# Mutating a minibinder against a MazG-like domain

The target was the NTP pyrophosphohydrolase MazG-like domain-containing protein.

Target sequence: MINTSSKNDYLPATVQNITLWHYEKDIVHNGDENVQLMKLEEELCEVIEAFCEGHSHEHCKEEIGDMIVVLINLCERRGYSLAECANTAFQKINKRKGKTINGGFVKEEDLK

Starting binder: QTKKQRRAKFAKLLLKKFEASLPLIAYKVIYRRRKRENGEGSKDAIDLLLEELIEEEKRKIKESKRQAWEVIEESQRARRNGDDDDDDDN

Folding the sequences together gives this model.
Amino acid sequence: MINTSSKNDYLPATVQNITLWHYEKDIVHNGDENVQLMKLEEELCEVIEAFCEGHSHEHCKEEIGDMIVVLINLCERRGYSLAECANTAFQKINKRKGKTINGGFVKEEDLK
Amino acid sequence: QTKKQRRAKFAKLLLKKFEASLPLIAYKVIYRRRKRENGEGSKDAIDLLLEELIEEEKRKIKESKRQAWEVIEESQRARRNGDDDDDDDN
């Protein structure tokens, strides 16, 4: 079993480096939100295809990472951070009640 | 076209692109699975149909993307020319 704490040791630095890359390439101020929205749709489809096809772990990790790069740009161009957005989601899911049915989490309000 | 109209047009084109992307993935998955199971050296009528469906969805995606880029460029020109005075940062 892989120790998940060691796998996350460089997460803050990696997110910072990707963020700086966007500014270095001038994709935040000088970029275009609709271009990033098109990239997001394309990367989502590539993630779906990679998982449905059973591509290598390296390819699947690559596609997930490519999607994260786009999400970081969308955060920065709106004045958010990836951490802020992730925390917002965590606060919501941390309060959510329900159970896992058929491999998916079903909210308690949908169990009726 | 106004800023509001360009945003609506872009949203419709992005959704149209996505509508083609999902069946394209499905056709590719089915086609590649068939090649793994049946061998790469033979094609039957289903394989030929899947090839046609794949190319049609690719064509729809290419056209939707081309049109979406036109809207992006129109919006960029409008910003450079100062024509979009009612932007959404108010």

Every structure and binding outcome described here came from computation, and none was measured experimentally.

## The hydrophobic contacts and their neighbours

The first mutant combined E51Q and W69M in the binder's second helix. E51 had no lasting contact with the target, while W69 lay against target V35 and M38. When both were introduced, what we saw was much looser predicted binding. M69 kept M38 but lost V35, and Q51 stayed uninvolved. The broad indole probably covered this patch better, although the mutations were not separated.

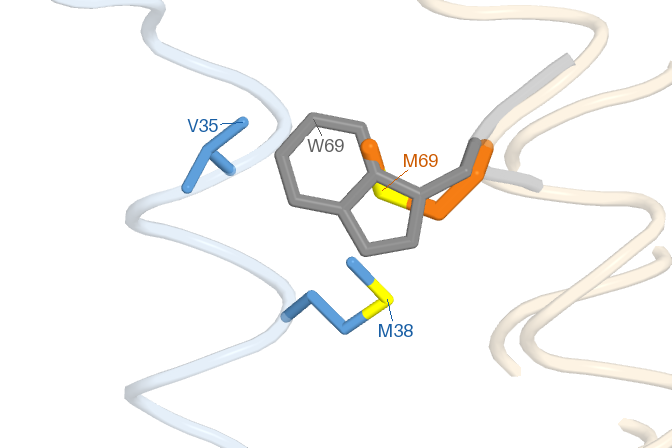
W69M beside target V35 and M38, with the old side chain gray, the new one orange and target residues blue. Each close-up shows one of several predicted models, with close polar atoms joined by dashes; the text goes by what most predictions agree on, which may be fewer bonds.

Next came K17R, F18K and I72E. Binder K17 had formed salt bridges with target E41 and E42, F18 had rested on E41, L44 and C45, and I72 on N34 and V35. The computed verdict was severe impairment relative to the incumbent, still the starting design. No reliable pose emerged, plausibly because charges had replaced hydrophobic packing residues.

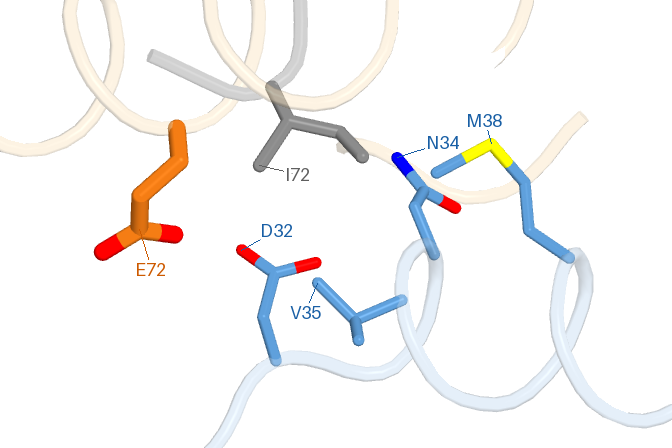
I72E, with the mutant laid onto the incumbent's pose, near target D32, N34, V35 and M38.

Consider I25F with R36H, both in the binder's first helix. I25 had nestled among target C45, I48 and E49, whereas R36 only grazed E53. The pair greatly worsened predicted binding and left the binder's placement uncertain. A phenyl ring may have been too bulky for the isoleucine's site.

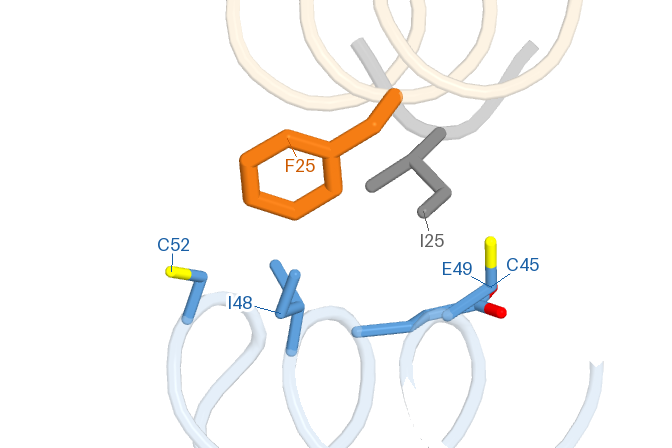
I25F among target C45, I48, E49 and C52.

F10Y, L14F and Q76N altered one end of the interface. Binder F10 had touched target N34 and L37, L14 had met L37, M38 and E41, and Q76 had hydrogen-bonded to D32 in a target loop. The predicted binding call was a large loss. The complex could not be modelled confidently, so crowding by the larger side chains and asparagine's shorter reach remained only possible causes.

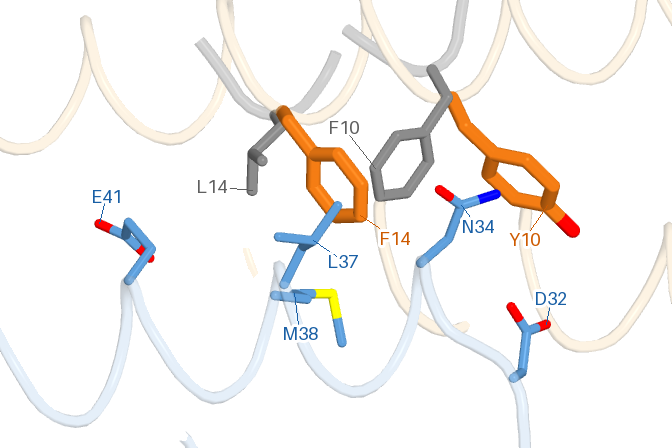
L14F and F10Y near target D32, N34, L37, M38 and E41.

F10A and F18I replaced the binder rings lying against target N34 and L37, and against E41, L44 and C45, respectively. Given these mutations, the binder was expected to bind far worse, and it found no dependable orientation. Both replacements were hydrophobic, which suggested that size and shape mattered at one or both sites.

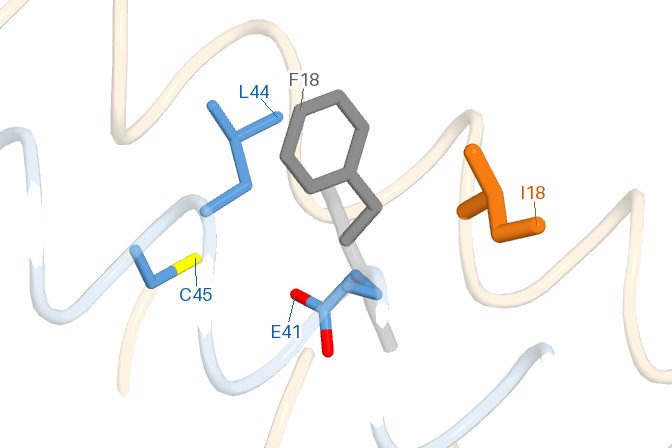
F18I beside target E41, L44 and C45.

## Along the target's acidic face

K28R and V29K changed a binder lysine paired with target E49 and a valine resting on target E53. With both introduced, we saw much looser modelled binding. R28 kept the salt bridge, and K29 hydrogen-bonded to the backbone of target C52. Farther away, binder S21 gained contact with target C45, but both S21 and L14 lost their interactions with target E41. The helix may have shifted unfavourably.

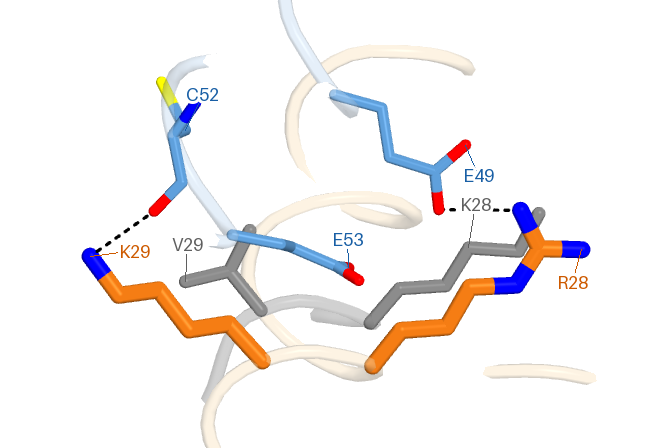
V29K and K28R facing target E49, C52 and E53.

S21A removed the binder hydroxyl that hydrogen-bonded to target E41, and V29P replaced the valine against target E53. The verdict on predicted binding was major impairment, with no trustworthy pose. Proline lacks the backbone amide hydrogen a helix needs, so distortion could have compounded the missing hydrogen bond.

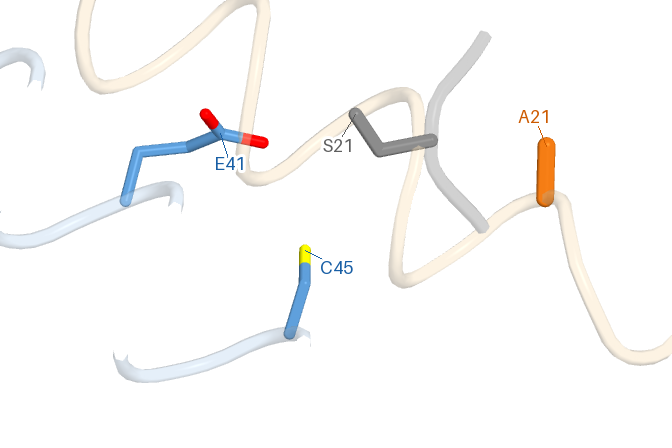
S21A, with the mutant laid onto the incumbent's pose, near target E41 and C45.

Take L14M, R32H and R36H together. Binder L14 had sat against target L37, M38 and E41, R32 had bridged to E49 and leaned on E53, and R36 had brushed E53. This combination sharply worsened computed binding, and the docking became uncertain. Histidine, shorter and mostly neutral, was probably a poor substitute for arginine opposite glutamates, though the flexible methionine may also have contributed.

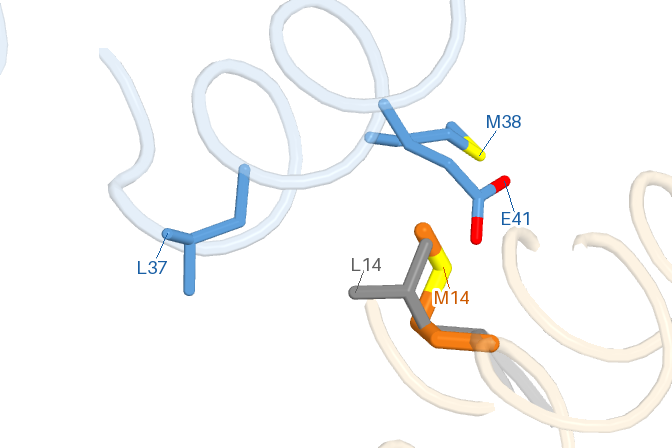
L14M beside target L37, M38 and E41.

F10L and K17R kept the hydrophobic character facing target N34 and L37 and the positive charge facing target E41 and E42. The modelled binding call was a heavy loss. No convincing complex was available to explain it, but preserving chemical class had evidently not been enough.

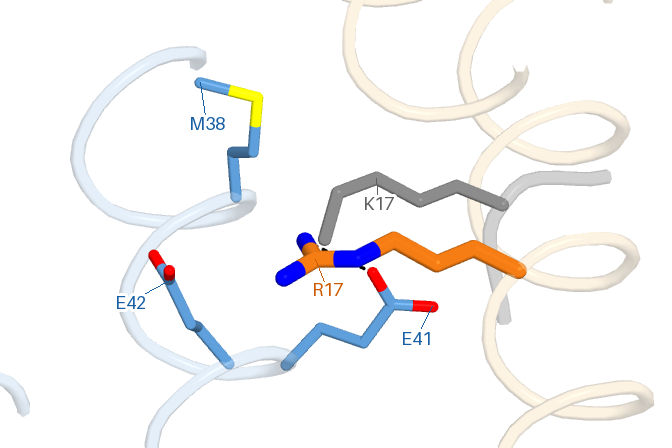
K17R near target M38, E41 and E42.

K28S shortened the binder's partner for target E49, while Q76K put a charge where glutamine had hydrogen-bonded to target D32. Given this pair, the binder was predicted to bind much worse and could not be placed reliably. Any attraction between the new lysine and D32 apparently failed to make up for the interactions removed.

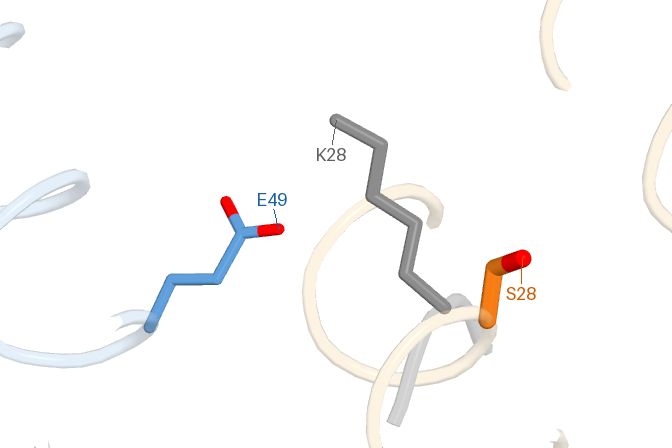
K28S, with the mutant laid onto the incumbent's pose, opposite target E49.

## The rim and the scaffold

R7Q and K35R changed first-helix binder residues that had made no persistent target contact. When they were introduced, we saw tighter predicted binding, and this mutant became the incumbent, carrying both mutations forward. Q7 now hydrogen-bonded to target N34, while R35 remained unengaged. Glutamine's amide can donate and accept hydrogen bonds, which suits an asparagine partner. That bond was a plausible explanation, although neither mutation was tested alone.

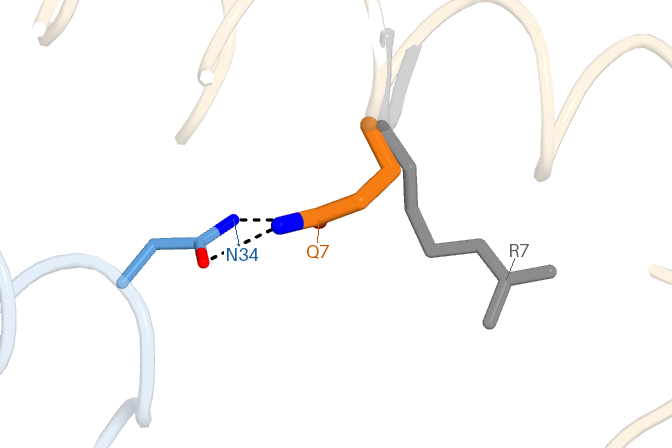
R7Q beside target N34.

S42F, in a binder loop, and E55P, in its second helix, also replaced residues without stable target contacts. The computed verdict was severe impairment against the new incumbent. Neither replacement engaged the target, so contacts did not explain the result. Proline may have disturbed the helix that carried W69 and I72.

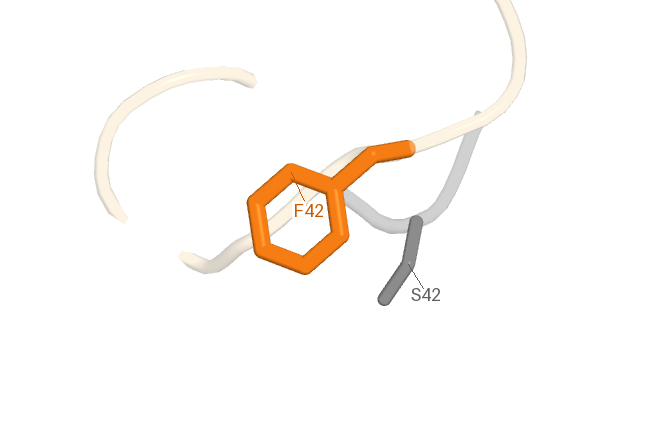
S42F, with the old binder laid onto the new pose and no target residue close enough to draw.

## The contact faces of both helices

Consider K17I, I25E and R32F. Binder K17 had paired with target E41 and E42, I25 had contacted C45, I48 and E49, and R32 had paired with E49. The set greatly worsened predicted binding, leaving no credible pose. Removing positive charges while adding a carboxylate probably made the helix a poor match for this acidic surface.

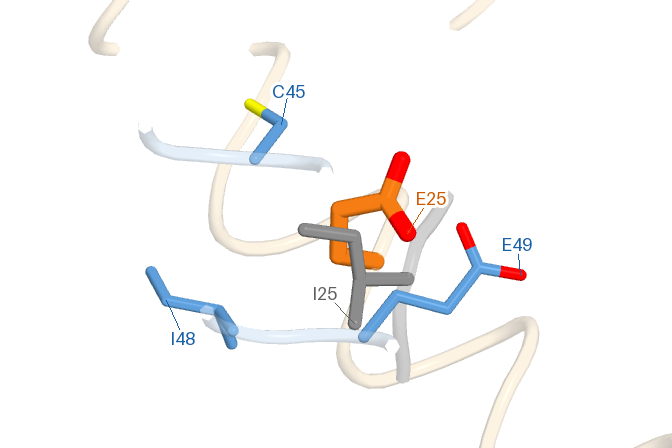
I25E among target C45, I48 and E49.

A45E and E52R, at binder positions without steady target partners, accompanied another W69M, replacing the ring over target V35 and M38. The predicted binding call was a large loss, and the binding geometry was unresolved. Both mutants containing M69 had now fared badly, which cast suspicion on it without isolating its effect.

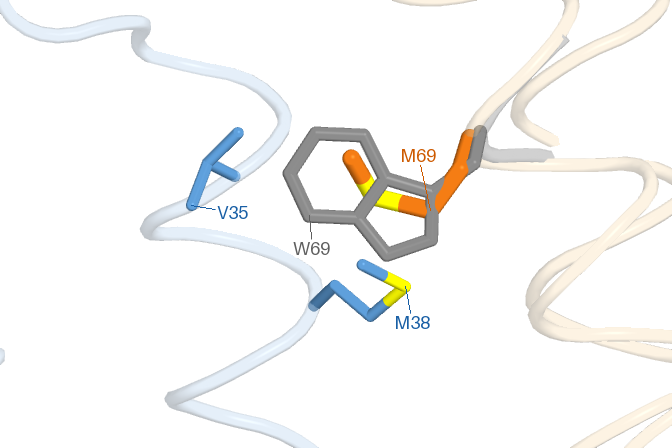
W69M next to target V35 and M38.

K17Y, F18S and Q76R changed the binder's lysine bridging target E41 and E42, its ring on E41, L44 and C45, and its glutamine bonded to D32. Given all three, the binder was expected to bind far worse. Y17 lay against the glutamates without salt bridges, and S18 hydrogen-bonded to target E41. R76 bridged to target D32 and bonded to the backbone of N30, while binder L14 lost target L37. The new polar contacts seemingly could not repay the lost burial and central charge pairing.

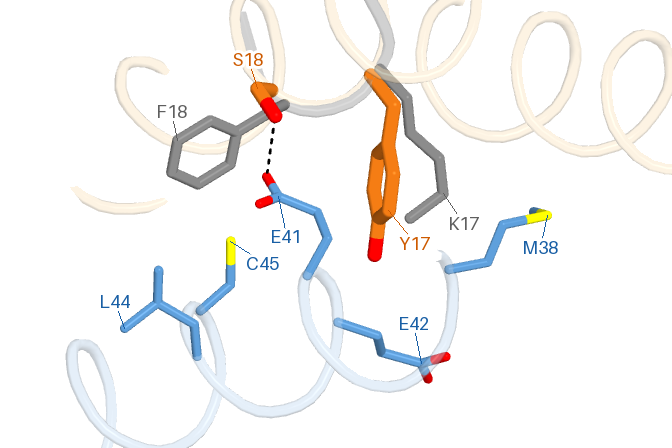
K17Y and F18S facing target M38, E41, E42, L44 and C45.

K17S, V29R and W69Y replaced the binder's partners for target E41 and E42, for E53, and for V35 and M38, respectively. With these introduced, we saw far looser computed binding. S17 scarcely reached E41, and Y69 held only M38. R29 kept contact with E53 and bonded to the target's C52 backbone, while binder K65 and A68 gained packing against target E42 and M38, respectively. The missing salt bridges and V35 contact probably outweighed those additions.

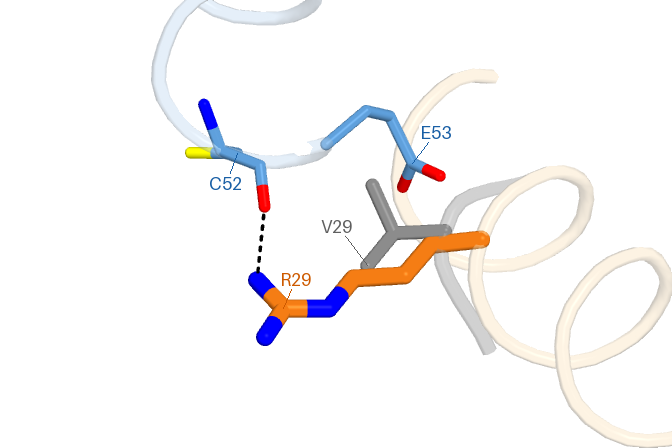
V29R beside target C52 and E53.

## Behind and beside the contact face

P23K and N38Y in the binder's first helix came with L48A in its second. None of the old residues had consistently touched the target. The verdict on predicted binding was improvement, and all three passed into the new incumbent. The replacements made no steady target contacts either, but binder S21 gained packing against target C45. Removing a nearby proline may have let the first helix sit more regularly, although the credit could not be assigned to any single mutation.

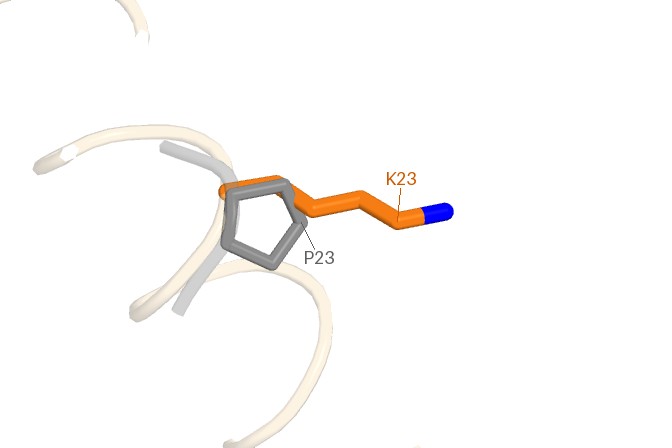
P23K, with no target residue near enough to be drawn.

Take L22Y, K28R and K65Y. Binder L22 had just skimmed target I48, while K28 and K65 had formed salt bridges with E49 and E42, respectively. Together the mutations worsened modelled binding by a wide margin. Y22 found no lasting partner, R28 retained E49, and Y65 exchanged the salt bridge for contact with target M38. Binder I72 also gained M38, while K17 lost its packing against target E42. Poorer pairing with E42 was a plausible cost.

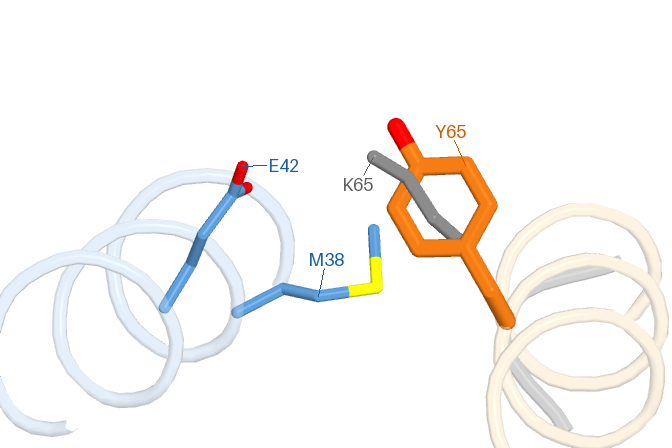
K65Y near target M38 and E42.

## The whole interface

The best design carried R7Q, P23K, K35R, N38Y and L48A. Its predicted binding was far better than the starting design's, and its interface was modelled with confidence.

Final binder: QTKKQRQAKFAKLLLKKFEASLKLIAYKVIYRRRRREYGEGSKDAIDALLEELIEEEKRKIKESKRQAWEVIEESQRARRNGDDDDDDDN

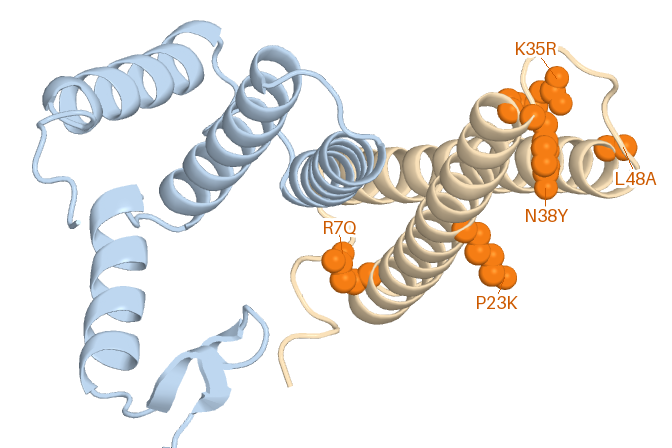
The final complex, with the target pale blue, the binder pale orange and side chains that differ from the start shown as orange spheres.

The predictions favoured a binder with closely fitted hydrophobic side chains flanked by positive charges. Aromatic F10, F18 and W69 and aliphatic L14, I25 and I72 covered the target's helical surface around V35, L37, M38, L44, C45 and I48, with binder V29 against target E53. Binder lysines supplied salt bridges from K17 to target E41 and E42, from K65 to E42 and from K28 to E49. Binder R32 paired with target E49 and E53, and R79 with D32. Neutral polar groups completed the fit, with binder Q7, S21 and Q76 hydrogen-bonding to target N34, E41 and D32, respectively.

Because mutations always came in groups, each position's preference remained an inference. Overall, the predictions favoured keeping the established contacts, offering an amide to target N34 and keeping proline out of the binder's helices. They disfavoured combinations that resized or charged the hydrophobic residues or removed the basic partners of the target's glutamates, even when new contacts formed in exchange.